Editing an antibody Fv against a sugar metabolism transcriptional regulator

The target was a sugar metabolism transcriptional regulator from Pseudomonadota, possibly a single domain of it: MILSELTGYLAEHGRVALKDLSYRFDASPDALRGMLATLERKGRIRRVEGGAACAATCSKCDPDAMETYEWLGQARPDADPSP

The starting Fv, numbered sequentially along each chain, was: VH: QVQLVQSGAEVKKPGSSVKVSCKASGYNVADDFLHWVRQAPGQGLEWIGYILDFIGHREYNQKFKDKATITADESTNTAYMELSSLRSEDTAVYYCARWGYDDSYWGQGTLVTVSS VL: DIQMTQSPSTLSASVGDRVTITCSASSSVYKLHWYQQKPGKAPKLLIYTASNLASGVPARFSGSGSGTEFTLTISSLQPDDFATYYCHQRDGSSSTFGQGTKVEVK

A model of the two together, with the target as the first chain:
Amino acid sequence: MILSELTGYLAEHGRVALKDLSYRFDASPDALRGMLATLERKGRIRRVEGGAACAATCSKCDPDAMETYEWLGQARPDADPSP
Amino acid sequence: QVQLVQSGAEVKKPGSSVKVSCKASGYNVADDFLHWVRQAPGQGLEWIGYILDFIGHREYNQKFKDKATITADESTNTAYMELSSLRSEDTAVYYCARWGYDDSYWGQGTLVTVSS
Amino acid sequence: DIQMTQSPSTLSASVGDRVTITCSASSSVYKLHWYQQKPGKAPKLLIYTASNLASGVPARFSGSGSGTEFTLTISSLQPDDFATYYCHQRDGSSSTFGQGTKVEVK
Repeated sequence: MILSELTGYLAEHGRVALKDLSYRFDASPDALRGMLATLERKGRIRRVEGGAACAATCSKCDPDAMETYEWLGQARPDADPSP
Repeated sequence: QVQLVQSGAEVKKPGSSVKVSCKASGYNVADDFLHWVRQAPGQGLEWIGYILDFIGHREYNQKFKDKATITADESTNTAYMELSSLRSEDTAVYYCARWGYDDSYWGQGTLVTVSS
Repeated sequence: DIQMTQSPSTLSASVGDRVTITCSASSSVYKLHWYQQKPGKAPKLLIYTASNLASGVPARFSGSGSGTEFTLTISSLQPDDFATYYCHQRDGSSSTFGQGTKVEVK
């Protein structure tokens, strides 16, 4: 249900900030990180390294807005890489 | 279809506790947010909190943080809300609800009456 | 916590009237919903995300607004529309309802 909806949204948009996911899914950052951790374990997404370009001179930078996830596509249909 | 069926009405004395159940059908209760809301007689709706059980996550309205405990049991597809240290102002109808992007499903409500 | 204030608290109207209910938030809200509730029943979703009509809801219902000010409109009140209406927001960590607006027979 919610995990498949999150997966579909990420696949459609490619790269999405945690803040945008929080607004879209009415979920706290902590709840979303739990769900996103599951998708990362399955190889569906990765967390994007960022924040360097938004240094101290970017006084409006929200750390959660900089936390971004990228869709990696389907590694294998129905594949579950977990243990 | 999605359906939420709650336990029956309860009459409780001040200082006691109550546990309201919410049995889901048409989906797995652990796989989506399950909210609790109360409505005192003649009053508005007041959000209590939610559980997202498959990641072990809960959120509570600060007002209810020390009053309510929300749990779920996937094996019976049932969510629970326990209220402790009941007072007369806890008299209300209590609802469970599942809120999607463009839809919502609510239980029928459980009246909890707290009186001497 | 975001506070939601509805106006008016009570509204007397006749069938055929245009009814307008407002909801003011203490800070910016992106996803605001409108619910209808009849006595002894659970709330029913009318409008999601400020302006989108929920499935099965008559077209006489509409919603508008953004930021801190939102409006629910019933273009021509029907007998089935006498009820209490609530605005509702969720911000991912909490949820807040307005105090309600009762629409009753004039």

All structures, and all verdicts on whether an edit strengthened, weakened or maintained binding, came from computation rather than measurement.

The first step combined heavy-chain D31V+D32F+I55L with light-chain G92S and scored below the starting design, which remained the parent. Two acidic side chains in CDR-H1 became hydrophobic, with smaller changes in CDR-H2 and CDR-L3. Neither design could be placed reliably on the target, so no contact explained the decline.

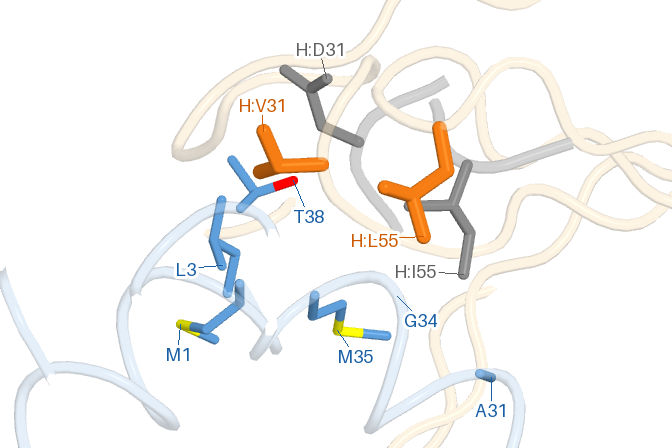
Heavy-chain I55L and D31V with target Met1, Leu3, Ala31 and Met35; in close-ups, old side chains are gray, new ones orange and target residues blue. In every panel, a dashed line is a polar contact in that particular model; only those that persist from model to model count as bonds in the text.

Light-chain G92L also scored below the parent. Leucine added bulk to CDR-L3 and restricted a backbone that glycine had left flexible. Either effect might have mattered, but the binding geometry was still uncertain.

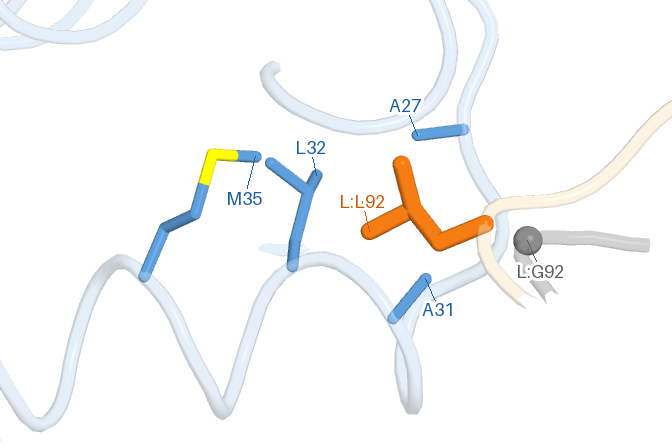
Light-chain G92L with target Ala27, Ala31, Leu32 and Met35, the old binder overlaid on the new pose.

With light-chain K31M, the score again fell below the parent's. Methionine kept much of lysine's length but removed its positive charge from CDR-L1. Without a dependable model of the complex, the value of that charge could only be suspected.

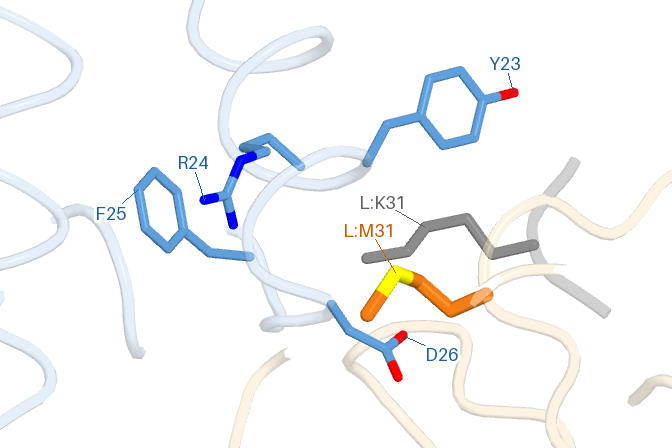
Light-chain K31M with target Tyr23, Arg24, Phe25 and Asp26.

Heavy-chain D31N+F54L+I55S, together with light-chain Y30L, scored about level with the parent and was not kept. Removing a charge and two aromatic rings and making one position polar left the orientation unresolved.

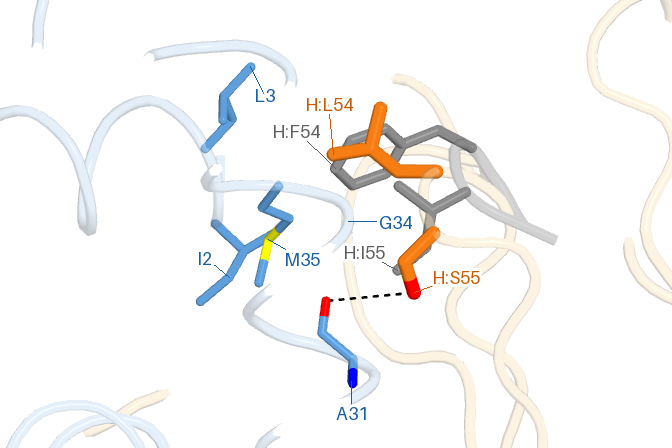
Heavy-chain I55S and F54L with target Ile2, Leu3, Ala31, Gly34 and Met35.

Taken alone, heavy-chain F54L made little difference to the score. An aliphatic side chain served about as well as the ring at this CDR-H2 position, although neither gave a defined complex.

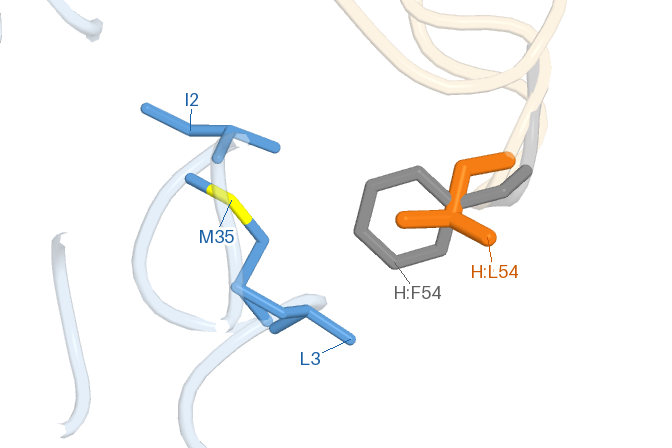
Heavy-chain F54L with target Ile2, Leu3 and Met35.

Heavy-chain L52I+I55W+H57M+R98A came in below the parent. It made CDR-H2 bulkier and more hydrophobic and removed an arginine at the base of CDR-H3, where that residue often supports the loop. No trustworthy contacts emerged, and no single edit could be blamed.

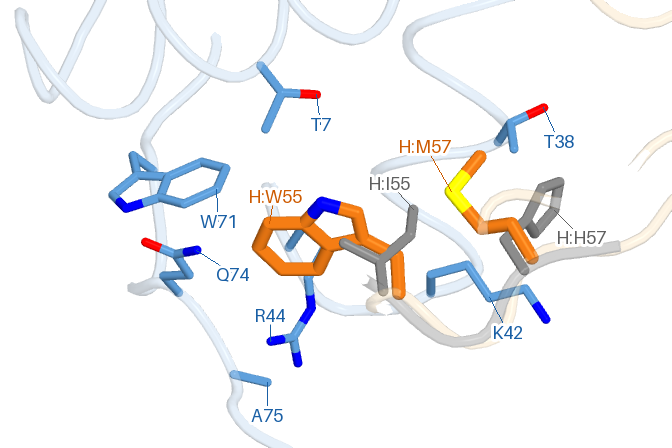
Heavy-chain I55W and H57M with target Thr38, Lys42, Arg44 and Trp71, the old binder overlaid on the new pose.

Light-chain S93Y scored above the parent and took its place. The Fv now adopted a well-defined position, with the new CDR-L3 tyrosine lying against target Ser28 and Pro29, where a loop led into a helix. Aromatic faces pair well with proline rings, and this one probably supplied an anchoring surface that serine was too small to offer.

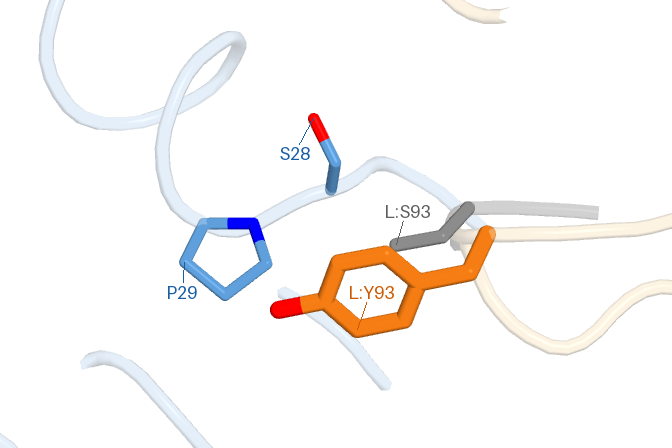
Light-chain S93Y with target Ser28 and Pro29.

Light-chain Y30G scored on a par with the new parent and was not adopted. The CDR-L1 tyrosine had rested against target Tyr23, whereas glycine hydrogen-bonded to that residue through its backbone. Neighboring light-chain Lys31 gained contact with target Tyr23 and Asp26. However, heavy-chain Tyr50 lost its hydrogen bond to the backbone of target Ser28, and heavy-chain Asp32 came near the similarly charged target Glu5. Gains and losses apparently canceled.

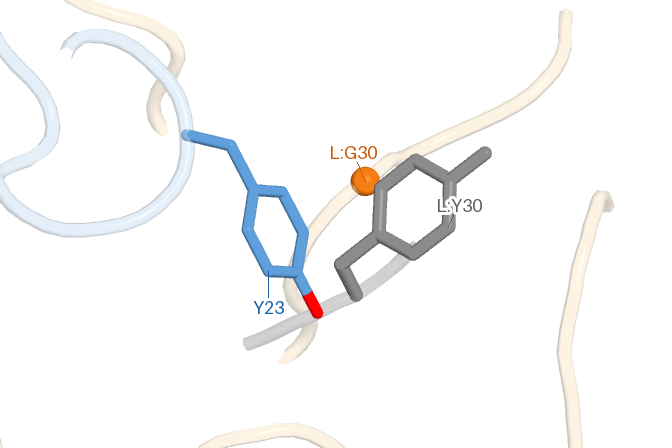
Light-chain Y30G with target Tyr23.

Heavy-chain Y101F dropped the score below the parent's. The CDR-H3 tyrosine had only grazed target Arg24, yet without its hydroxyl the complex could no longer be modeled reliably. A polar tip may have suited these charged surroundings, but so slight a contact did not account for the result.

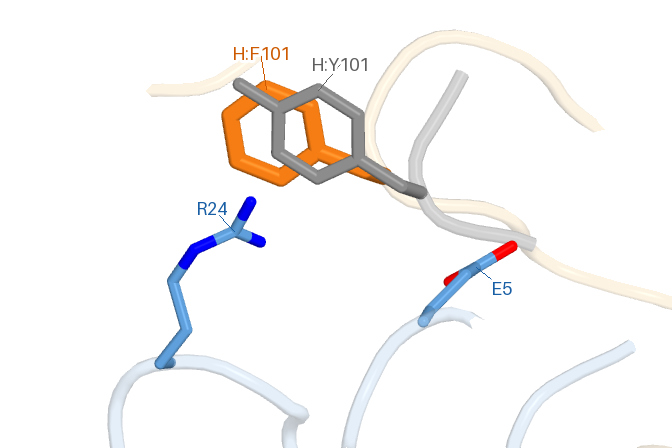
Heavy-chain Y101F with target Glu5 and Arg24.

The score held roughly steady with heavy-chain H57F, and histidine was retained. It had hydrogen-bonded to target Ser28 while packing against Asp30 and Ala31. Phenylalanine preserved the packing but could not make the bond. Heavy-chain Tyr50 also lost its bond to the target Ser28 backbone, while light-chain Lys31 gained contact with target Asp26. A ring covering the start of the helix seemed sufficient here.

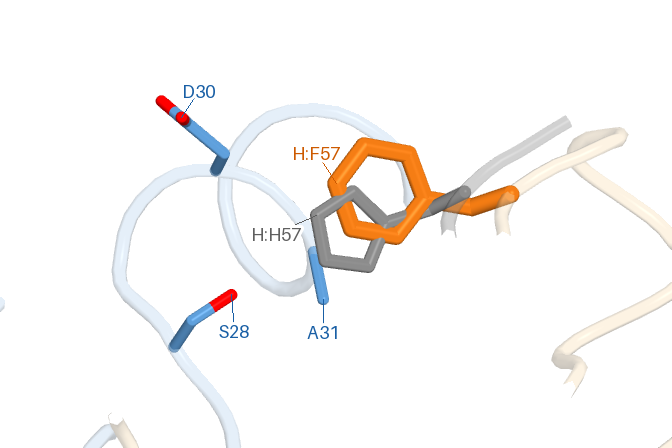
Heavy-chain H57F with target Ser28, Asp30 and Ala31.

Heavy-chain Y50N scored below the parent. This CDR-H2 tyrosine had made hydrogen bonds to both the backbone and the side chain of target Ser28, and with asparagine the placement became uncertain. Although also polar, asparagine probably lacked the reach and bulk to stand in for it.

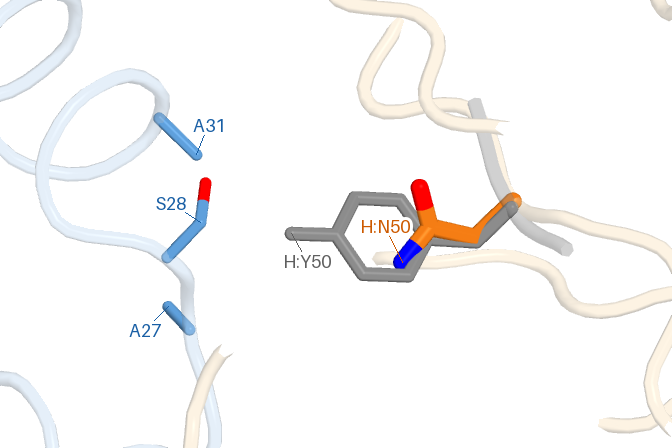
Heavy-chain Y50N with target Ala27, Ser28 and Ala31.

Heavy-chain F33L+F54I+I55V+Y101R scored far above the parent and replaced it. In CDR-H1, Phe33 had touched target Ile2, Ala27 and Ala31, while leucine touched only Ala27. In CDR-H2, Ile54 kept phenylalanine's contact with target Met35, and Val55 lay on target Gly34 and Met35, where isoleucine had covered Ala31 and Gly34. Three smaller hydrophobic side chains may have let the loops sit more snugly against the helix, whose glycine and alanine offered a shallow surface. Heavy-chain Arg101 lay near target Arg24, a like-charge pairing that did not explain the gain. Because the four edits arrived together, none could be credited individually.

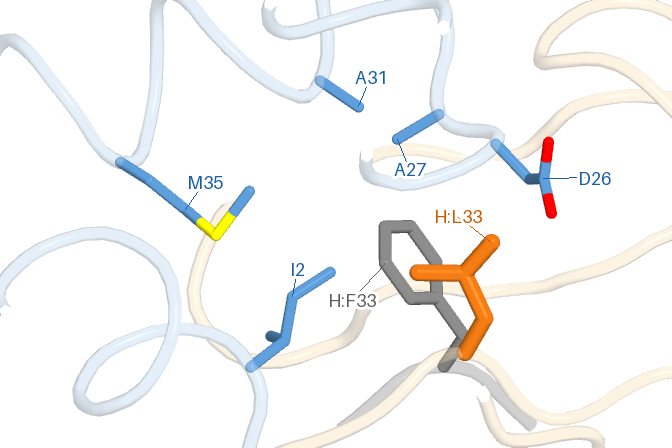
Heavy-chain F33L with target Ile2, Asp26, Ala27, Ala31 and Met35.

On this background, light-chain Y30G scored above the parent and was carried forward. The tyrosine no longer had a consistent contact with the target, and glycine just brushed target Tyr23. So faint a contact hardly explained the improvement, though shedding an idle ring may have given CDR-L1 room to settle. The same edit had been neutral when that ring still touched the target, so its worth evidently depended on the rest of the interface.

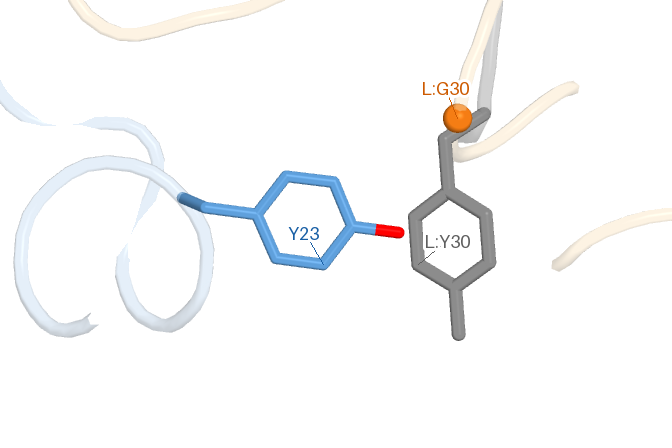
Light-chain Y30G with target Tyr23.

Light-chain A54Q left the score essentially unchanged and was set aside. Neither alanine nor glutamine at this CDR-L2 position made lasting contact with the target, so the added amide presumably had nothing to offer it.

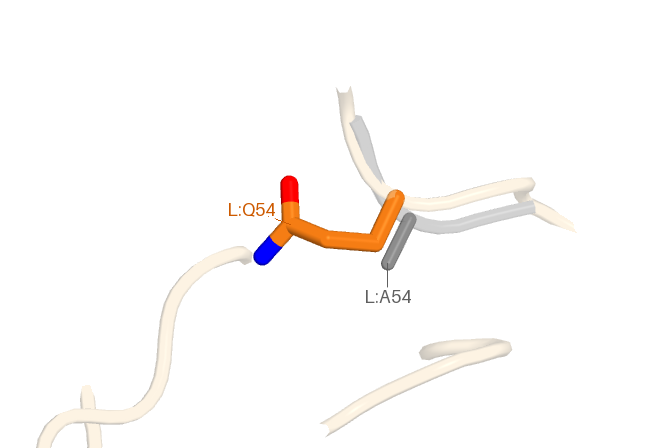
Light-chain A54Q, with no target residue near enough to be drawn.

Heavy-chain Y50F fell far below the parent. Tyrosine had hydrogen-bonded to the backbone of target Ser28, and deleting only its hydroxyl left the complex without a reliable geometry. Together with Y50N, this suggested a need for a polar group held at the end of a long, rigid side chain. The backbone bond itself may not have been the whole explanation, since two earlier variants had lost it without penalty while keeping the tyrosine.

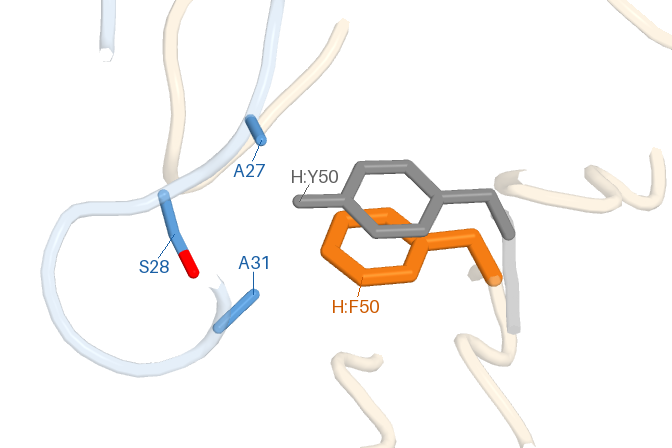
Heavy-chain Y50F with target Ala27, Ser28 and Ala31.

Light-chain G92I likewise scored far below the parent. Glycine had formed a backbone-to-backbone hydrogen bond with target Ser28, whereas isoleucine packed against target Ser22 and Pro29 instead. Across the interface, heavy-chain Ile54 lost contact with target Met35, and heavy-chain Glu59 with target Ser28. The branched side chain probably blocked the close approach of the two backbones and shifted the Fv. A preference for glycine also agreed with the earlier declines involving leucine and, among other edits, serine.

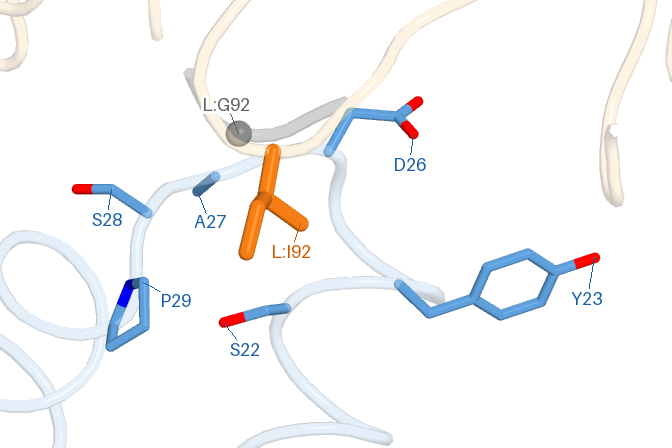
Light-chain G92I with target Ser22, Ser28 and Pro29.

The best design therefore carried heavy-chain F33L+F54I+I55V+Y101R and light-chain Y30G+S93Y. It scored far above the start and had a confidently predicted interface: VH: QVQLVQSGAEVKKPGSSVKVSCKASGYNVADDLLHWVRQAPGQGLEWIGYILDIVGHREYNQKFKDKATITADESTNTAYMELSSLRSEDTAVYYCARWGRDDSYWGQGTLVTVSS VL: DIQMTQSPSTLSASVGDRVTITCSASSSVGKLHWYQQKPGKAPKLLIYTASNLASGVPARFSGSGSGTEFTLTISSLQPDDFATYYCHQRDGYSSTFGQGTKVEVK

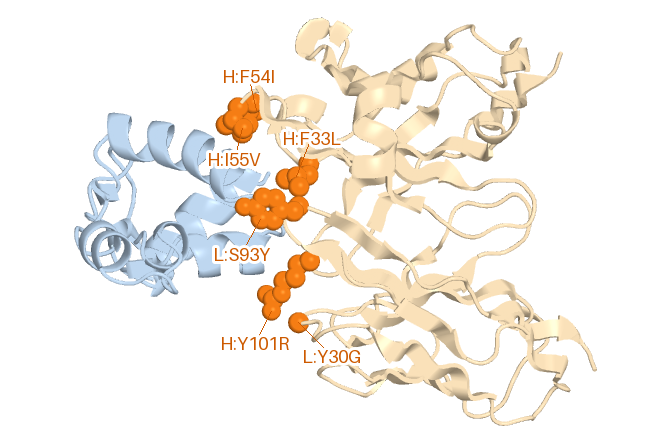
The whole final complex, with the target pale blue, the binder pale orange and side chains differing from the start as orange spheres.

The predictions favored a binder built around the target's Asp26 to Pro29 stretch. Target Ser28 was the hub, taking hydrogen bonds from heavy-chain Tyr50, His57 and Glu59 and from the backbone of light-chain Gly92. The clearest preferences were for tyrosine at heavy-chain 50, glycine at light-chain 92 and an aromatic ring at light-chain 93 against target Pro29. Heavy-chain 57 accepted either ring tried. Target Asp26 was met by positive charges, forming salt bridges with light-chain Lys31 and Arg90.

Around this center, the models favored compact aliphatic side chains, supported as a group: heavy-chain Leu33 on target Ala27, and heavy-chain Leu52, Ile54 and Val55 around target Met35. The backbone of heavy-chain Asp31 added a hydrogen bond to that of target Ile2, and glycine was preferred at light-chain 30 once the heavy chain had changed. The predictions disfavored bulk at light-chain 92, removal of the light-chain Lys31 charge, loss of the hydroxyl or reach of heavy-chain Tyr50, and phenylalanine at heavy-chain 101. Two like-charge pairs remained, heavy-chain Asp32 near target Glu5 and heavy-chain Arg101 near target Arg24; both were tolerated, but neither was shown to help.